Scientist: The target is a GNAT family acetyltransferase from Lentilactobacillus parafarraginis, and the binder is a 75-residue minibinder.

Target sequence: MRIICLNERVGNLMIVTDRLAIRRLLPTDFQQYAELTAFPEVADGAGFNFISNPQMIKSALVRQLKNKGTYGVFEDQQLIGAVLLFERIGASGRPDPENLEVSYFLRPDRWQMGYMTEALKTIVAGVKARHQVRSLYAEVLVTNARSVALLERLNFELVTKLRDPILGSDKLIYERKLRA

Starting binder: GVYFSKEFVDKLIEAVKEFYGDKERGKKTVYSVLRYFRKFGISDKKEMVEKLEEVAKNNPDRDVLQTIIDAIKSM

Computed backbone of the complex, before any changes:
């Protein structure tokens, strides 16, 4: 396994593992990204199911591909998953560059093969090595036992539970501290 | 951005009104919605801001609500 570097300023670096290549997604990756997010299980977990208008789904995907922290997880040049890093909105109502939120999803036919664990370990190591980020946060529905187990395996700790007003269900907020 | 239906705009306004009963719970709720908007975008931003400004007019927590409104405007 070789980590080349996650450098958001450069935007084009790639991490290569034994099975995976992880690189920033670009607008030119739209077709594969749209196919990935079209899997019903991915749409459900990523929160797209409340959006019924196809043009609005397309607009959301375009927005996510413009985000500098949107990474693709590739197996043999096929996009099989994604990891999205955003600056978390904190108490000021503004994005906080020292605290990132992570979202992730994987095609269902690649679940339970350790792929997302491998990808997230790699991305977490890259973020930690830059020494700029204090914590990573993840939000997961209480019913998503697989994501809960994954986050705990990756040393995320539960911070709080809250009601999601859009989905009408409870979600858990997890934190992985990267700096003291 | 992403179009949220009238129902989702109304849910955000209801969540803001819950501020009046419990400021800390209300903040967590609204910030959860703001984080959602950041991932998916907002298509009816002007209408949402106008509705929120009307709710804020006579609200004793106007300063907090204005911070939220300003955050939405910056998205």
């Amino acid at each position: 396994m070789r980590i080349i570097c996650l450098n958001e300023r450069v935007g084009n670096l790639m991490i290569v593992t034994d099975r995976l290549a992880i690189r920033r997604l670009l607008p030119t990756d739209f077709q594969q990204y749209a196919e990935l997010t079209a899997f019903p299980e991915v749409a459900d977990g990523a929160g797209f199911n409340f959006i019924s208008n196809p043009q609005m789904i397309k607009s959301a995907l375009v927005r996510q591909l413009k985000n500098k922290g949107t990474y693709g997880v590739f197996e043999d040049q096929q996009l099989i998953g994604a990891v999205l890093l955003f600056e978390r909105i904190g108490a000021s109502g503004r994005p906080d560059p020292e605290n990132l939120e992570v979202s992730y999803f994987l095609r269902p036919d690649r679940w339970q093969m350790g792929y997302m664990t491998e990808a997230l370990k790699t991305i977490v190591a890259g973020v930690k090595a830059r020494h700029q980020v204090r914590s990573l946060y993840a939000e997961v529905l209480v019913t998503n036992a697989r994501s809960v187990a994954l986050l705990e395996r990756l040393n995320f700790e539960l911070v709080t539970k809250l009601r999601d007003p859009i989905l009408g269900s409870d979600k858990l907020i997890y934190e992985r501290k990267l700096r003291a | 951005g992403v179009y949220f239906s009238k129902e989702f705009v109304d849910k955000l306004i209801e969540a803001v009104k819950e501020f009046y009963g419990d400021k800390e719970r209300g903040k967590k709720t609204v910030y959860s919605v703001l984080r959602y908007f950041r991932k998916f975008g907002i298509s009816d931003k002007k209408e949402m801001v106008e509705k929120l400004e009307e709710v804020a007019k006579n609200n004793p927590d106007r300063d907090v609500l204005q911070t939220i409104i300003d955050a939405i405007k910056s998205m």

What is the site like?

Colleague: It mixes hydrophobic target residues, including F50, I51, I89, P165 and I166, with charged ones such as R63 and E139. The binder's second helix makes most of the starting contacts. All structures and binding effects here are computed, and none is measured.

Scientist: The first design combines Y36F, K39L, K45L and E54Y. In helix 2, binder Y36 touches target F50 and I166 and hydrogen-bonds to G47's backbone, while binder K39 touches target F86 and bonds to S103 and Q64. Binder K45 and E54, in helix 3, have no steady contacts. Is this an upgrade?

Colleague: Yes, a large predicted upgrade, and it becomes the running best. Binder F36 and L39 keep the hydrophobic contacts but lose the bonds to target G47 and S103. The pose shifts, and binder V2 and Y3 bond to target S52. Nonpolar side chains may suit these aromatic neighbours, but no single substitution can take the credit.

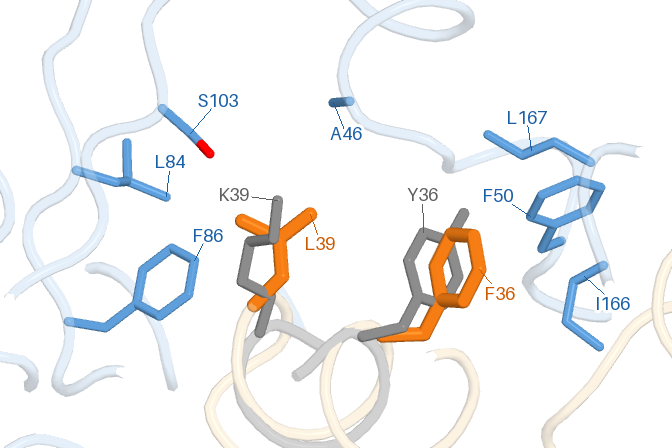
Binder K39L and Y36F, with old side chains gray and new ones orange, among blue target residues including F50, F86, S103 and I166. Each close-up shows one of several predicted models, with close polar atoms joined by dashes; the text follows the consensus of the predictions, so the two can differ.

Scientist: Binder T67, in helix 4, now has no steady target contact. Assess whether T67V damages binding.

Colleague: It does; predicted binding suffers. Valine finds no partner either, and contacts rearrange near the binder's N-terminus, which doesn't clearly explain the loss.

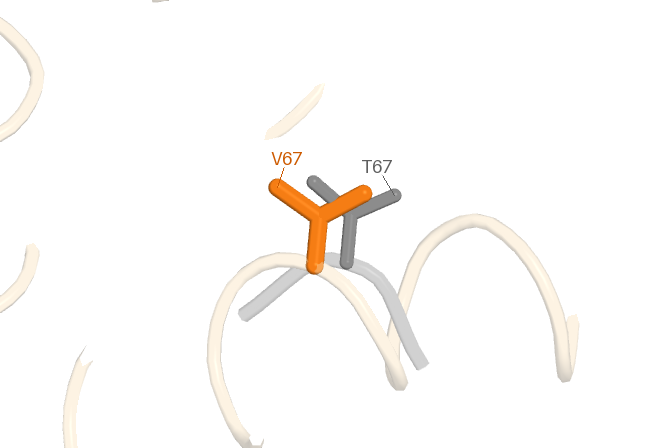
Binder T67V, with no target residue close enough to draw.

Scientist: Binder K51, in helix 3, sits near the similarly charged target R63. After K51F, does the binder attach better?

Colleague: No, it is predicted to attach far less well, with no reliable placement on the target. Removing a possible repulsion seems insufficient, and there are no new contacts to interpret.

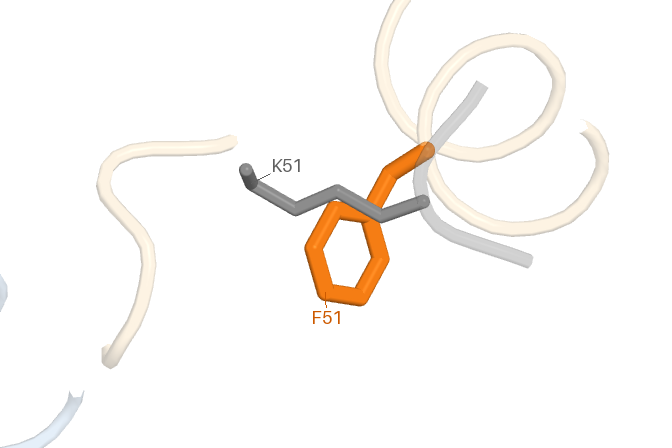
Binder K51F laid onto the earlier design's pose, with no target residue close enough to draw.

Scientist: Next come V2S, F4D, Y31F and L34D together. In the binder's opening loop, V2 bonds through its backbone to target S52, and F4 grazes target F50, I51 and S52. Binder Y31 and L34, in helix 2, rest against target I89. Is this an upgrade?

Colleague: No, a large predicted downgrade, and the pose becomes uncertain. Aspartate beside the target's hydrophobic I89 could be costly, though any of the four substitutions may contribute.

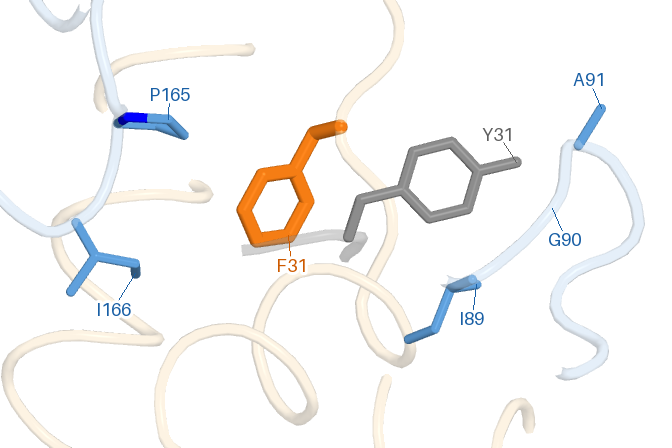
Binder Y31F laid onto the earlier design's pose, near target I89, G90 and A91.

Scientist: Binder L12, in helix 1, leans on target I166. Assess whether L12F damages binding.

Colleague: It doesn't; predicted binding improves greatly, and L12F joins the running best. F12 itself has no steady target contact, but the pose shifts. Binder Y3 leaves target I51 for P95, binder V33 meets target I166, and binder R38 bonds to target E87's backbone. The larger ring probably acts indirectly, by changing how the binder sits.

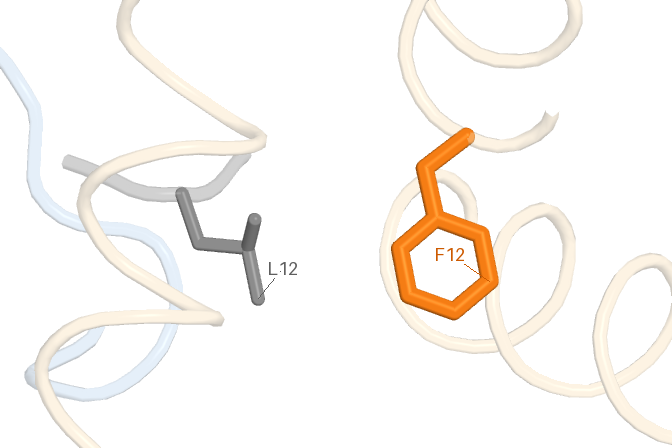
Binder L12F, with the old binder laid onto the new pose and no target residue close enough to draw.

Scientist: Binder Y54 now lies against target F50, I51 and S52. Does the binder attach better after Y54E?

Colleague: No, modelled attachment is far weaker. Glutamate hydrogen-bonds to target S52 but loses the ring's packing, suggesting that covering this hydrophobic patch matters more.

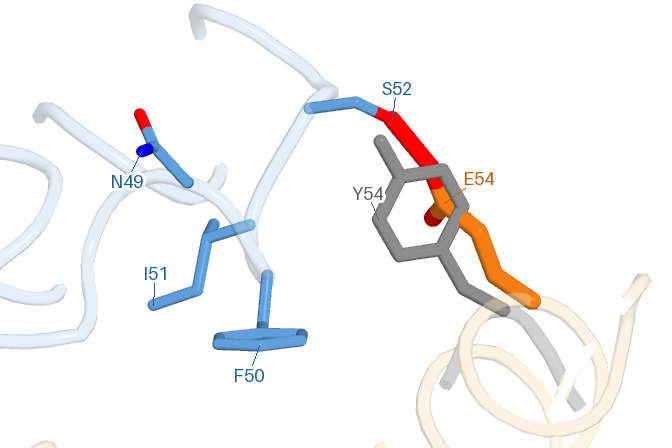
Binder Y54E beside target N49, F50, I51 and S52.

Scientist: Binder D61, in a loop, forms a salt bridge with target R163 and touches P165. Is D61F an upgrade?

Colleague: No, a large computed downgrade. Phenylalanine spreads across target R163, D164, P165, G168 and S169, but the broader contact apparently cannot replace the charge pair.

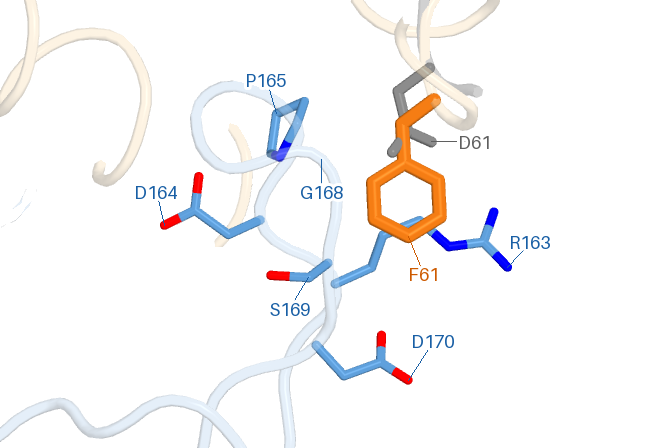
Binder D61F near target R163, D164, P165, G168 and S169.

Scientist: Binder L34 still rests on target I89. Assess whether L34I damages binding.

Colleague: It does; predicted binding suffers badly, and no dependable pose emerges. Isoleucine is also hydrophobic but branches closer to the backbone, which may spoil the fit or the helix.

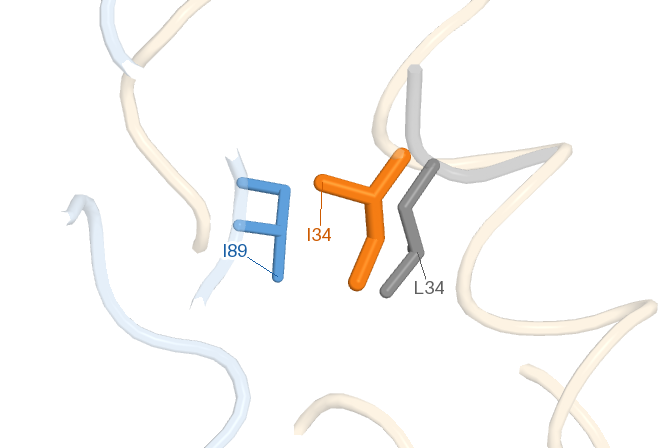
Binder L34I beside target I89.

Scientist: Binder L65, in helix 4, touches target P165. Does L65A make the binder attach better?

Colleague: No, it is expected to attach far less well. Alanine loses that contact, although binder V33 and V64 now meet target P165. Leucine's reach probably helps seat this part of the binder.

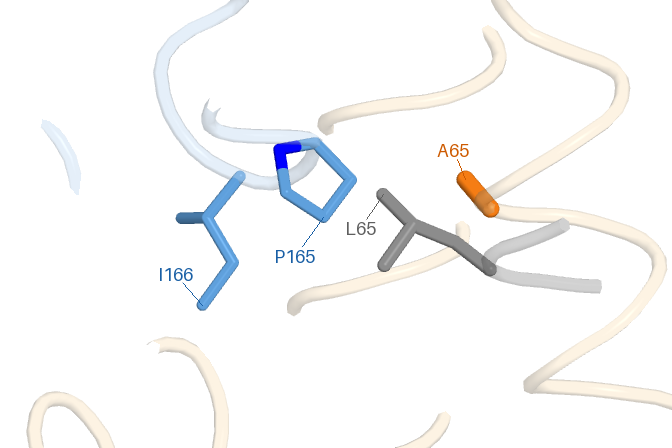
Binder L65A near target P165 and I166.

Scientist: Consider F4S, L34W, F36Y and E47W together. Binder F4 skims target S92, G93 and R94, binder L34 touches target I89, and binder F36 touches target F50 and I166. Binder E47, in helix 3, forms a salt bridge with target R63. Is this an upgrade?

Colleague: No, a large predicted downgrade. Binder W34 and Y36 keep those partners, and Y36 adds a hydrogen bond to target D164, but binder S4 and W47 have no lasting contacts. The lost salt bridge may matter, though its effect isn't isolated.

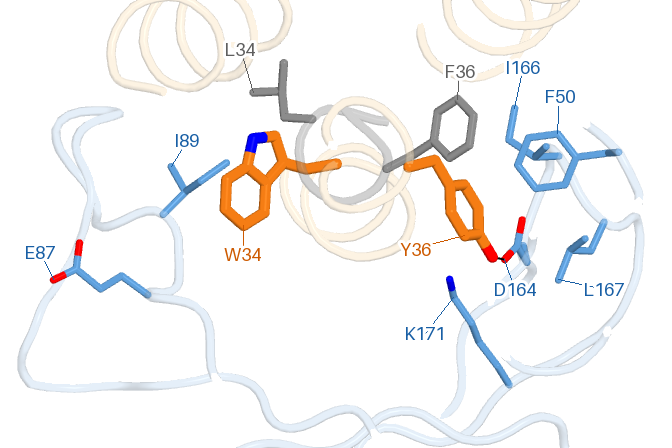
Binder F36Y and L34W near target F50, I89, D164 and I166.

Scientist: Back at binder D61, which pairs with target R163 and touches P165, assess whether D61Q damages binding.

Colleague: It does; computed binding suffers. Glutamine touches both residues without forming the salt bridge. Taken with D61F, this suggests that the negative charge matters.

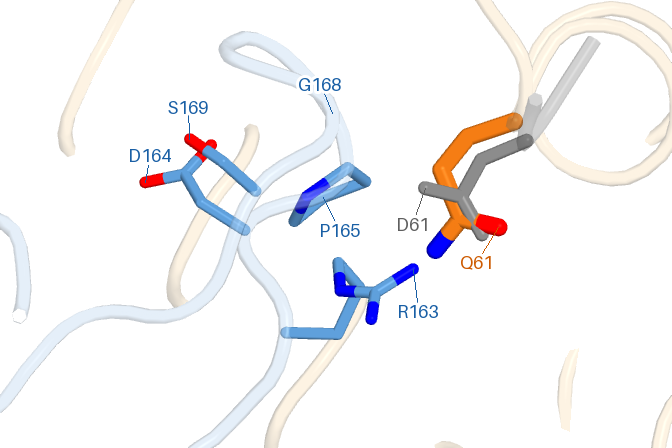
Binder D61Q near target R163, D164 and P165.

Scientist: Another design combines Y31F, F40L, L45R and Y54E. Binder Y31 touches target I89 and bonds to the backbones of G90 and A91. Binder F40, in helix 2, nestles among target G47, F48, I51 and A60, with a backbone bond to R63. Binder L45 has no steady partner, and Y54 covers target F50, I51 and S52. Does this attach better?

Colleague: No, predicted attachment is far poorer. The pose shifts, binder F31 loses the hydrogen bonds, and binder L40 keeps only target I51. Binder E54 loses steady contact, while R45 bonds to target G93's backbone. Removing two aromatic rings plausibly hurts, but the blame can't be apportioned.

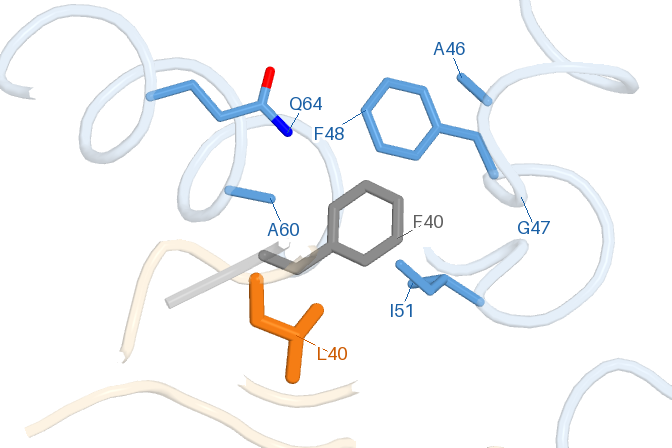
Binder F40L among target G47, F48, I51 and A60.

Scientist: In the running best, binder K51 now touches target I51 and M56. Is K51F an upgrade here?

Colleague: Yes, a predicted upgrade, and it is carried forward. The ring contacts target F50, I51 and I166. The earlier K51F design lacks only L12F, so the pose that comes with F12 probably brings this hydrophobic patch within reach.

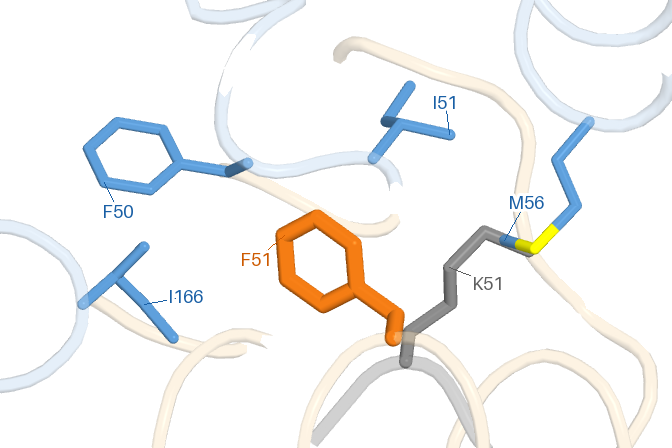
Binder K51F near target F50, I51, M56 and I166.

Scientist: Binder L34 remains against target I89. Assess whether L34V damages binding.

Colleague: It does; modelled binding suffers greatly, leaving no trustworthy pose. Valine shares isoleucine's early branching, again suggesting that leucine's shape matters.

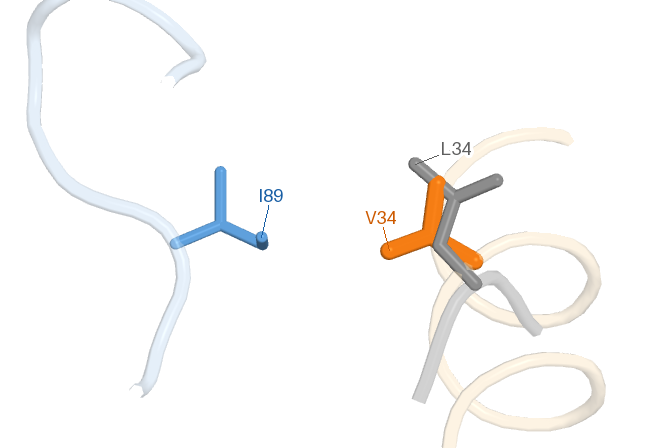
Binder L34V beside target I89.

Scientist: Now take K6D, F40D, F51M and Y54N. Binder K6, in helix 1, brushes target S92. Binder F40 sits among target G47, F48, I51 and A60, while binder F51 and Y54 both cover target F50 and I51. Does this attach better?

Colleague: No, it is predicted to attach far less well, and its placement is unresolved. Stripping three rings from a hydrophobic surface is a likely cause, though the four effects can't be separated.

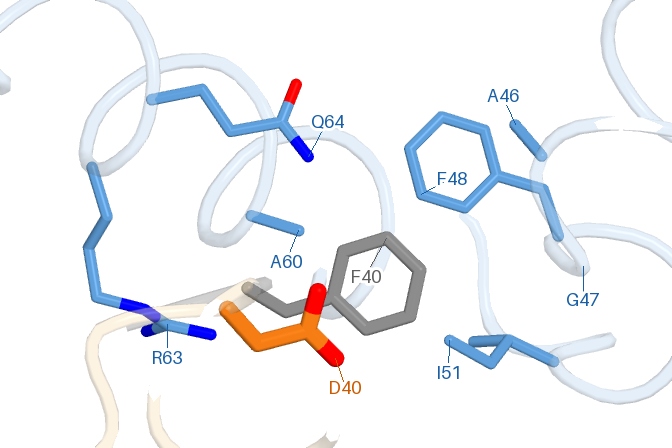
Binder F40D among target G47, F48, I51, A60 and R63.

Scientist: Which design is best overall?

Colleague: The one carrying L12F, Y36F, K39L, K45L, K51F and E54Y. It is predicted to bind far better than the start, with a confidently modelled interface.

Final binder: GVYFSKEFVDKFIEAVKEFYGDKERGKKTVYSVLRFFRLFGISDLKEMVEFLEYVAKNNPDRDVLQTIIDAIKSM

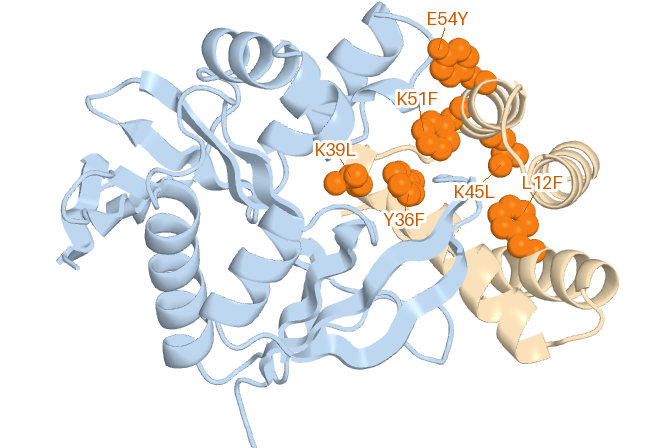
The whole final complex, with the target pale blue, the binder pale orange and side chains that differ from the start as orange spheres.

Scientist: What does this target want from a binder?

Colleague: The predictions favor aromatic side chains at binder positions 36, 40, 51 and 54, covering the target surface formed by F48, F50, I51 and I166. The evidence is most direct at 51 and 54, and binder F51 helps only alongside F12. They also favor leucine at binder positions 34 and 65, against target I89 and P165, and a negative charge at binder position 61, facing target R163. Binder R35, R38 and E47 supply further modelled salt bridges.

They argue against isoleucine or valine at binder position 34, shortening 65, neutralizing 61, placing valine at 67, and trading the interface rings for small or charged side chains, even when a hydrogen bond is gained.